# An antibody Fv against a Vibrio CI repressor domain protein

The starting design is an antibody Fv set against a Vibrio protein that contains a bacteriophage CI repressor C-terminal domain. All structures and outcomes here are model predictions, not laboratory findings.

Target: MMGIEHDGTTFIVDKEVHQAVSGTYLVDMDGLLSLNDIQRLPGKKLAISFNGSTLTVEEDEVRVVGRVALVMEKK

Starting design: VH: QVQLVESGGGVVQPGRSLRLSCAASGFTGSRYSSHWIRQSPGKGLEWVAIIQKLPDSIYYADSVKGRFTISRDNSKNTLYLQMNSLRAEDTAVYYCAKILIFYKKKDHYEVVWGQGTTVTVSS VL: DIQMTQSPSTLSTSVGDRVTITCRASQSTFGYDAWYQQKPGKAPKLLIYKASNLESGVPSRFSGSGSGTEFTLTISSLQPDDFATYYCQQYLLGFTFGQGTKLEIK

Structure prediction before any mutation:
């Protein structure tokens, strides 16, 4: 489990999860790690959400580092 | 053999603008994030801006937000930094860099730096 | 985001000495950290990535270790070529550098 703090929120990431289905994930996209909401689509595609937009990508264009299992706001 | 070459630095007065260019060669694929990183005697290495290809996102350090614009021209393999409303504290050597954290589904860390271009902002 | 505090700022040493440089992060980086060497007039050169992986071509006297919020760069027997400035960096959330450690000849 990884605890990651971002903007006063703590995200507990399960590193044993490497395949995105639905939920919030720690991912690598183009050499930058980020936390993103993801939904799996047919045809080995993922819908990835950021700040009001959604991008559809091939599953192999993104590496899933782990799944957010718990979110804790403020310390 | 990969290479990054910066240009466009110079001496300018406060309030003026400069545009930096970073020509890339030898890179295959599009799996790198592209960065501007600057270095000054007082502040050391400071990240300035990032442009990702996926999700085609742009991020800036708070110190330059609203004044600097990162962009790229993929047909020329060139990264740009438009620097407006320059201040004395923007004086630095500016590096472009390309960074790749993953390669073929395993942890990897490749950082390619240019040689740097010097920006001096003074009266 | 993740603050990086590097110590010492300057270290006066002699050839043959064992050198340890420490970086502390404001939260755990989970091994997403790197070390760079920089000589005057040149871009930084990657030494260590993912906490302890030695970059190709870097002499084996360089090593990295650590977990959680603290990680170190160690040079086991300092050589003349190793006098430089060293930076730690995190790449878990964005990219943040330590302030640097200047390694000087005593």
């Amino acid at each position: 489990m990884m605890g990651i703090e971002h903007d006063g929120t703590t995200f507990i990431v399960d590193k044993e999860v490497h395949q995105a289905v639905s939920g919030t994930y720690l991912v690598d996209m183009d050499g930058l790690l980020s936390l993103n909401d993801i939904q799996r689509l047919p045809g080995k595609k993922l819908a990835i959400s950021f700040n009001g937009s959604t991008l559809t990508v091939e599953e192999d264009e993104v590496r899933v580092v782990g799944r957010v299992a718990l979110v804790m706001e403020k310390k | 053999q990969v290479q990054l070459v910066e240009s466009g630095g110079g001496v300018v007065q406060p309030g003026r603008s400069l545009r930096l260019s970073c020509a890339a060669s030898g890179f295959t694929g599009s799996r790198y994030s592209s960065h501007w990183i600057r270095q000054s005697p007082g502040k050391g290495l400071e990240w300035v801006a990032i442009i990702q290809k996926l999700p085609d996102s742009i991020y800036y350090a708070d110190s330059v937000k609203g004044r600097f614009t990162i962009s790229r021209d993929n047909s020329k393999n060139t990264l740009y930094l438009q620097m407006n409303s320059l201040r004395a504290e923007d004086t630095a050597v500016y590096y472009c860099a390309k960074i790749l954290i993953f390669y073929k589904k395993k942890d990897h860390y490749e950082v390619v730096w240019g040689q740097g271009t010097t920006v001096t902002v003074s009266s | 985001d993740i603050q990086m505090t590097q110590s010492p700022s300057t270290l006066s040493t002699s050839v043959g000495d064992r050198v340890t440089i420490t970086c502390r992060a404001s939260q755990s980086t989970f091994g997403y950290d790197a070390w760079y060497q920089q000589k005057p007039g040149k871009a930084p050169k990657l030494l260590i990535y993912k906490a302890s992986n030695l970059e190709s071509g870097v002499p084996s006297r360089f090593s990295g270790s650590g977990s959680g919020t603290e990680f170190t760069l160690t040079i086991s027997s300092l050589q003349p070529d190793d006098f430089a400035t060293y930076y730690c960096q995190q790449y878990l959330l964005g990219f943040t550098f330590g302030q640097g450690t200047k390694l000087e000849i005593k």

Numbering is sequential along each chain. The heavy loops gather around target D28 to L32 and reach target E61 and R63. The light loops lie against target M2 to E5, L32 and L33.

## The central loop and its flanks

What happens with heavy S57A and light Y91S?

Computed binding goes up sharply, and both mutations are carried forward. In CDR-L3, light Y91 only grazed target L33, whereas serine hydrogen-bonds to the backbone of target G31 and pairs its own backbone with that of L33. Heavy position 57, in CDR-H2, has no steady contact before or after. The pose shifts, so the smaller light residue may let the loop settle closer, though neither mutation is tested alone.

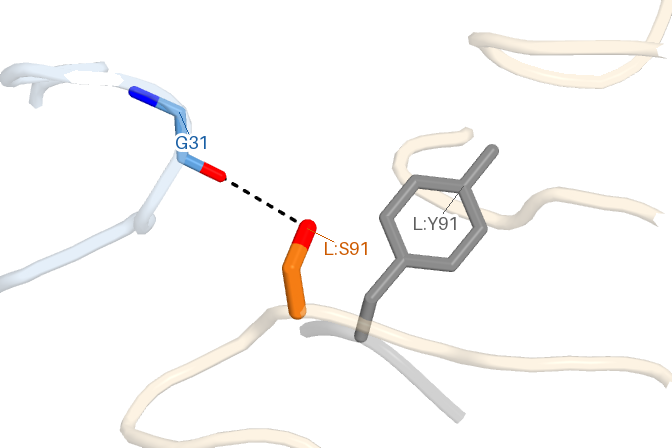
Light Y91S beside target G31, with the old side chain gray, the new one orange and the target blue. Only one of the repeated predictions is pictured each time, with dashes for its possible hydrogen bonds; some don't hold up in repeat predictions, and the text doesn't count them.

How does the design respond to light F30V/L93V?

Computed binding falls far below that of the best design so far. Light F30, in CDR-L1, covered target M2, I4, V13, K15, L26 and V65, but valine reaches only M2 and L26. Light V93 keeps target H6 while losing S34 and the backbone bond to L33. Valine is probably too short for one or both sites.

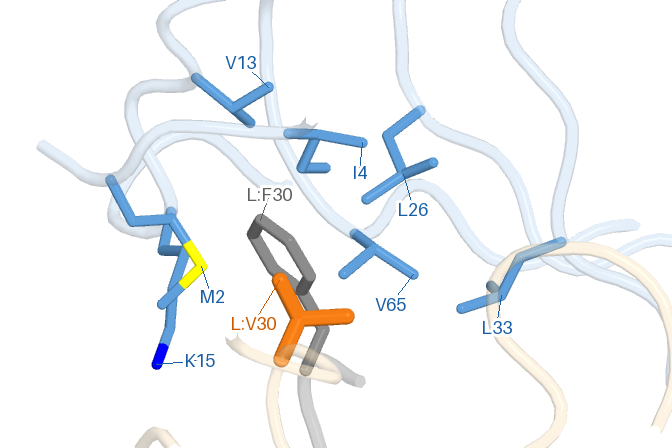
Light F30V with target M2, I4, V13, K15, L26, L33 and V65.

What follows from heavy Y59M/Y103K?

Computed binding holds about level, and the variant is not kept. Heavy M59 has little of the tyrosine's contact with target L32. In CDR-H3, heavy Y103 hydrogen-bonded to target D28 and D30 and lay against E61 to R63. Lysine instead forms a salt bridge with target D60, which may offset those losses.

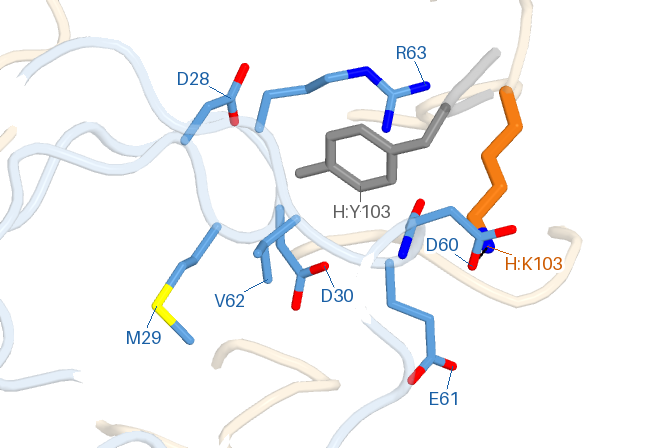
Heavy Y103K with target D28 to D30 and D60 to R63.

Where does light Y32K/S91R lead?

It sends computed binding steeply down. Light K32 still meets target L33 but lacks the tyrosine's hydrogen bond to D28 and its contact with V65. Light R91 loses serine's bonds to the target backbone at G31 and L33. Although acidic target residues are nearby, positive charge seems a poor substitute for this close fit.

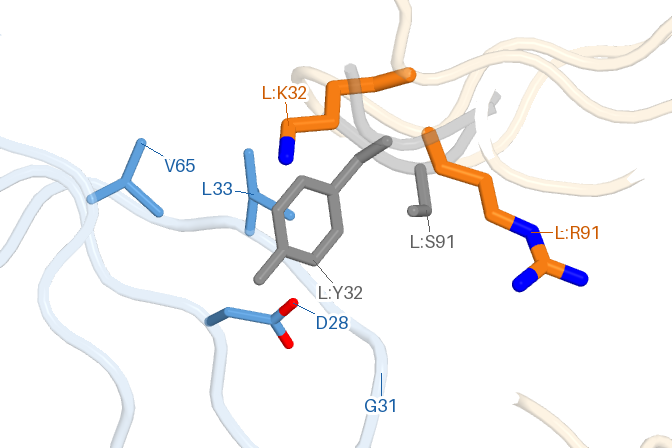
Light Y32K/S91R with target D28, G31, L33 and V65.

What is the effect of heavy K53D/Y103L?

The result is a large drop in computed binding. Heavy L103 gives up the tyrosine's hydrogen bonds and merely brushes target E61, with no salt bridge like lysine's in return. Heavy K53 had no steady contact, but aspartate brings a negative charge near target D30. Either the lost bonds or repulsion could be responsible.

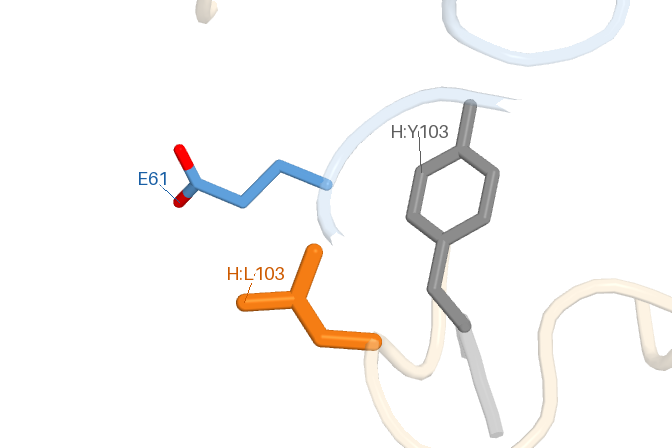
Heavy Y103L near target E61, with the old binder laid onto the new pose.

## The hydrophobic strands and the surroundings of target D30

How does heavy P55F fare alongside light L93F?

Computed binding goes up, making this the best design so far, and both mutations stay. In CDR-H2, heavy P55 touched target M29 and F50, and phenylalanine extends to I48 and L55 too. Light F93 retains leucine's contacts and adds target I4 and L35. Fuller coverage of hydrophobic surface is the likely reason, though this variant cannot divide the credit.

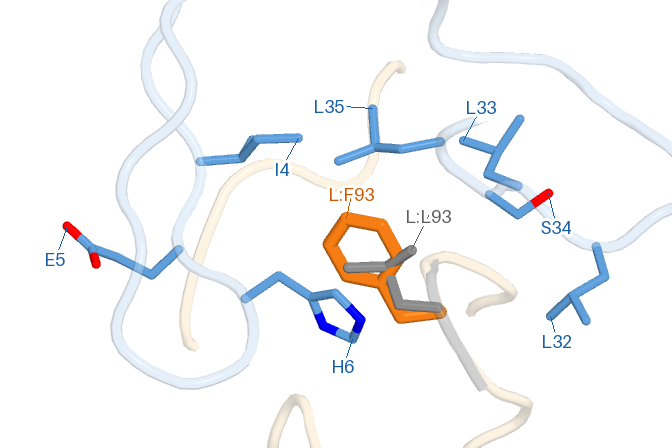
Light L93F with target I4 to H6 and L32 to L35.

What do heavy I101N and light L92E do?

They lower computed binding greatly. Heavy position 101 still rests on target D30, and light position 92 on target L33, so their contacts do not explain the result. Both trade a hydrophobic side chain for a polar one, which may be costly to bury. Elsewhere, the backbones of heavy L54 and K104 lose hydrogen bonds to target D30 and R63, respectively.

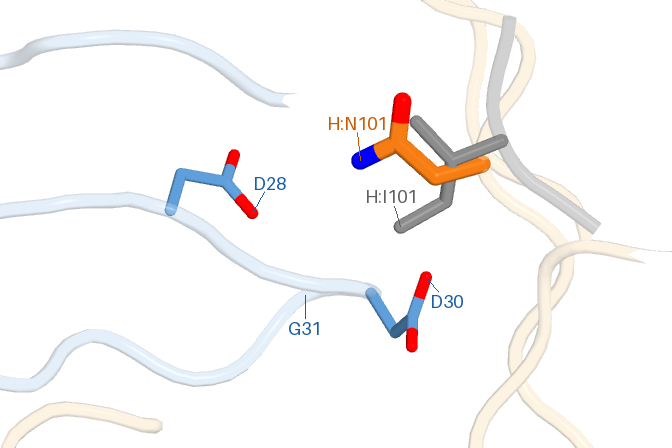
Heavy I101N with target D28, D30 and G31.

What comes of heavy K53R with light L92V?

There is no clear change in computed binding, and neither is adopted. Heavy R53 preserves lysine's salt bridge to target D30 and adds one to E61, without evident benefit. Light V92 sits on target L33 as leucine did, suggesting that a smaller hydrophobic residue suffices.

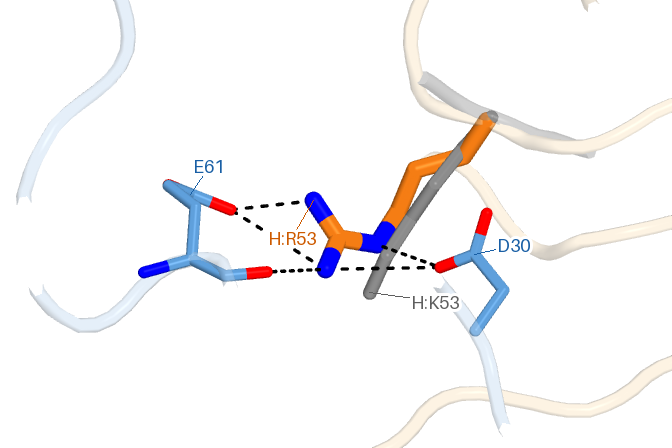
Heavy K53R with target D30 and E61.

And if light L92V is paired with heavy I58K?

Computed binding again stays about the same, leaving the best design so far in place. Heavy position 58 makes no lasting target contact as either residue. Light V92 again keeps target L33, supporting the idea that valine is tolerated there.

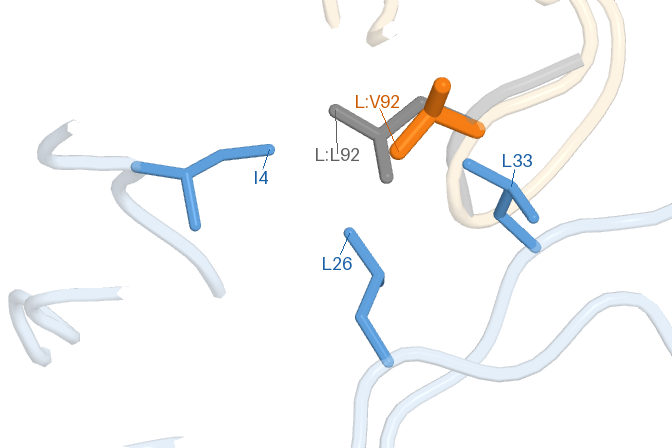
Light L92V with target I4, L26 and L33.

## Around target D28 and R63

How does heavy R31Y/D107F compare?

Computed binding goes down. In CDR-H1, heavy R31 has no steady contact in the best design so far, and tyrosine only skims target E61. Heavy F107 replaces a salt bridge to target R63 with simple packing. That bridge may be worth more than relief from the like charge of target D28.

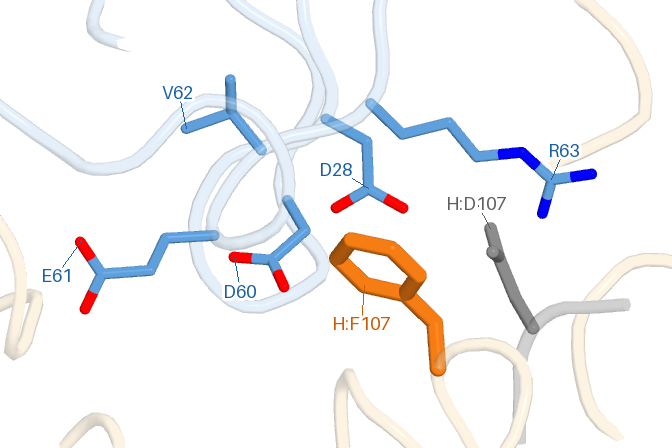
Heavy D107F with target D28 and D60 to R63.

What results from heavy Q52Y and light Y32L?

This pair takes computed binding far down. Heavy Y52 keeps glutamine's hydrogen bond to the target M29 backbone and adds packing on M29 and L32, but heavy K53 and L54 lose their backbone bonds to target D30. Light L32 cannot hydrogen-bond to target D28 and no longer reaches V65. A disturbed CDR-H2, the missing light tyrosine, or both could account for the loss.

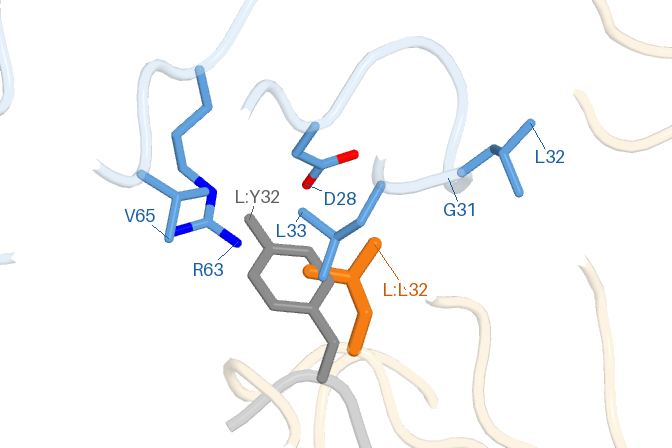
Light Y32L with target D28, G31 to L33, R63 and V65.

What does heavy F55S/D107Y bring?

Computed binding declines. Heavy S55 touches only target F50, giving up M29, I48 and L55. Heavy Y107 lies against target R63 without the salt bridge. Both aromatic replacements at heavy 107 accompany a decline, so the loss cannot be assigned to serine alone.

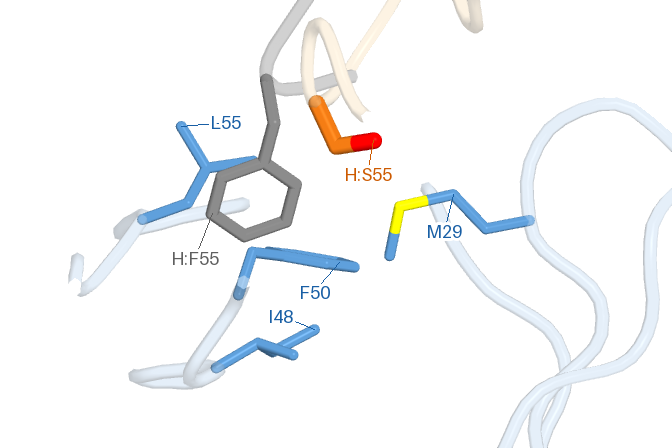
Heavy F55S with target M29, I48, F50 and L55.

How does light Y32W/S91D turn out?

Computed binding goes down by a wide margin. Light W32 reproduces tyrosine's contacts, including the hydrogen bond to target D28. Light D91 loses the bonds to the target backbone at G31 and L33, making it the likelier cause. Tyrosine, arginine and aspartate at this position all lack the bonds that serine makes.

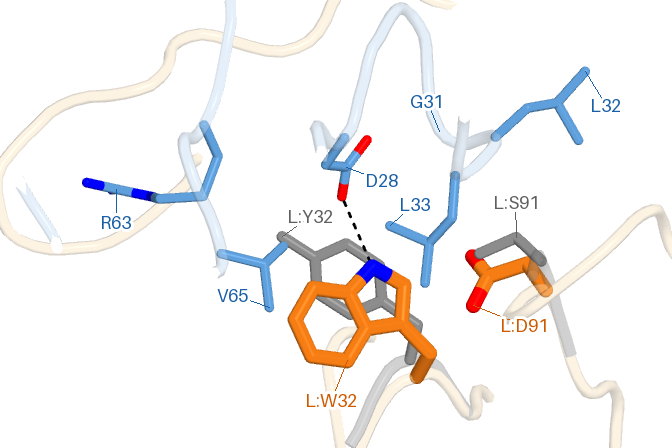
Light Y32W/S91D with target D28, G31 to L33, R63 and V65.

## The target's N-terminal strand

What changes with heavy Y59T and light F30Y?

Computed binding is essentially unmoved, and the variant is set aside. Heavy T59 lets go of target L32 and F50, which, together with the methionine result, suggests that heavy Y59 contributes little. Light Y30 loses target V13 and K15 but holds M2, I4, L26 and V65, and hydrogen-bonds to the M2 backbone. Either aromatic ring appears to suit this patch.

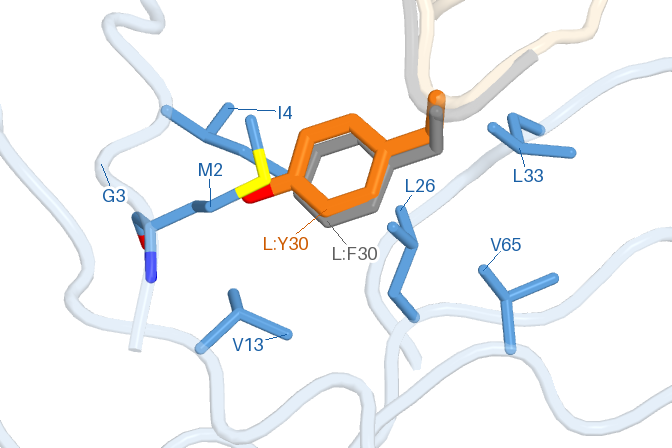
Light F30Y with target M2 to I4, V13, L26, L33 and V65.

What about heavy Y109E with light F93L?

Computed binding remains much the same, and neither mutation is retained. Heavy Y109 had only glancing contact with target D28 and G31, and glutamate has no steady contact. Light L93 gives up target I4 and L35 but keeps H6, S34 and the backbone bond to L33. This hints that heavy F55 supplied more of the earlier gain than light F93, although the accompanying mutation leaves doubt.

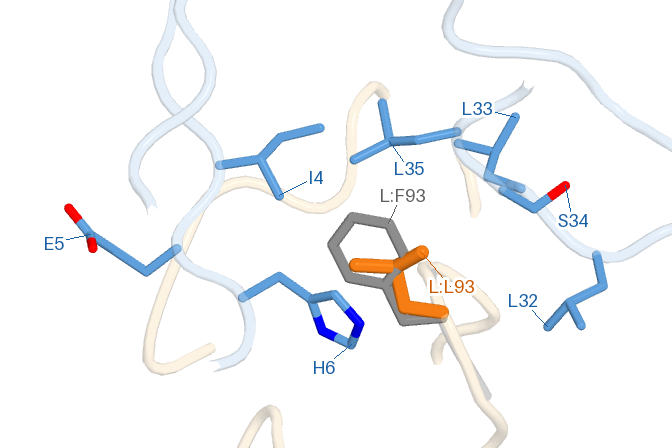
Light F93L with target I4 to H6 and L32 to L35.

## The whole interface

The best design overall carries heavy P55F/S57A and light Y91S/L93F. Its computed binding is far above that of the start, and its interface is predicted with confidence.

Final design: VH: QVQLVESGGGVVQPGRSLRLSCAASGFTGSRYSSHWIRQSPGKGLEWVAIIQKLFDAIYYADSVKGRFTISRDNSKNTLYLQMNSLRAEDTAVYYCAKILIFYKKKDHYEVVWGQGTTVTVSS VL: DIQMTQSPSTLSTSVGDRVTITCRASQSTFGYDAWYQQKPGKAPKLLIYKASNLESGVPSRFSGSGSGTEFTLTISSLQPDDFATYYCQQSLFGFTFGQGTKLEIK

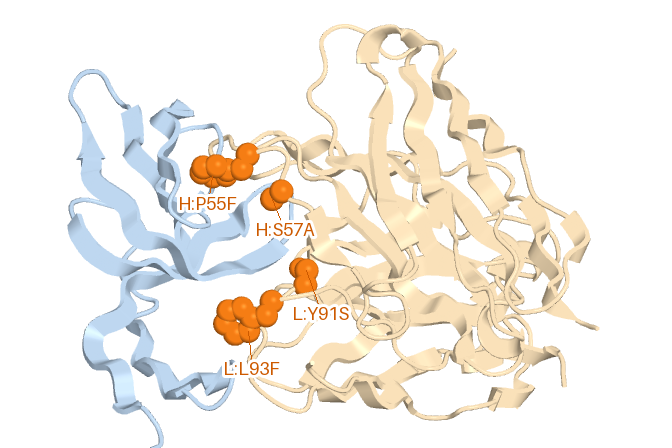
The final complex, with the target pale blue, the binder pale orange and the side chains that differ from the start as orange spheres.

The predictions favor a binder that hydrogen-bonds along target D28 to L33 and covers the hydrophobic patches on either side. On the light chain, that means a small serine at 91, an aromatic ring at 30, tyrosine at 32, leucine or valine at 92, and leucine or phenylalanine at 93. On the heavy chain, they favor phenylalanine at 55, a positive residue at 53 beside target D30, and aspartate at 107 facing target R63, with heavy Q52 and I101 retained. Heavy 103 appears to need a side chain that can bond with the target's acidic loops, as tyrosine and lysine do, while heavy 58, 59 and 109 seem permissive.

The predictions disfavor bulk or charge at light 91, polar residues at light 92 and heavy 101, short side chains over the hydrophobic patches, and an acid at heavy 53. Because the mutations come in pairs, each of these single-position preferences remains an inference.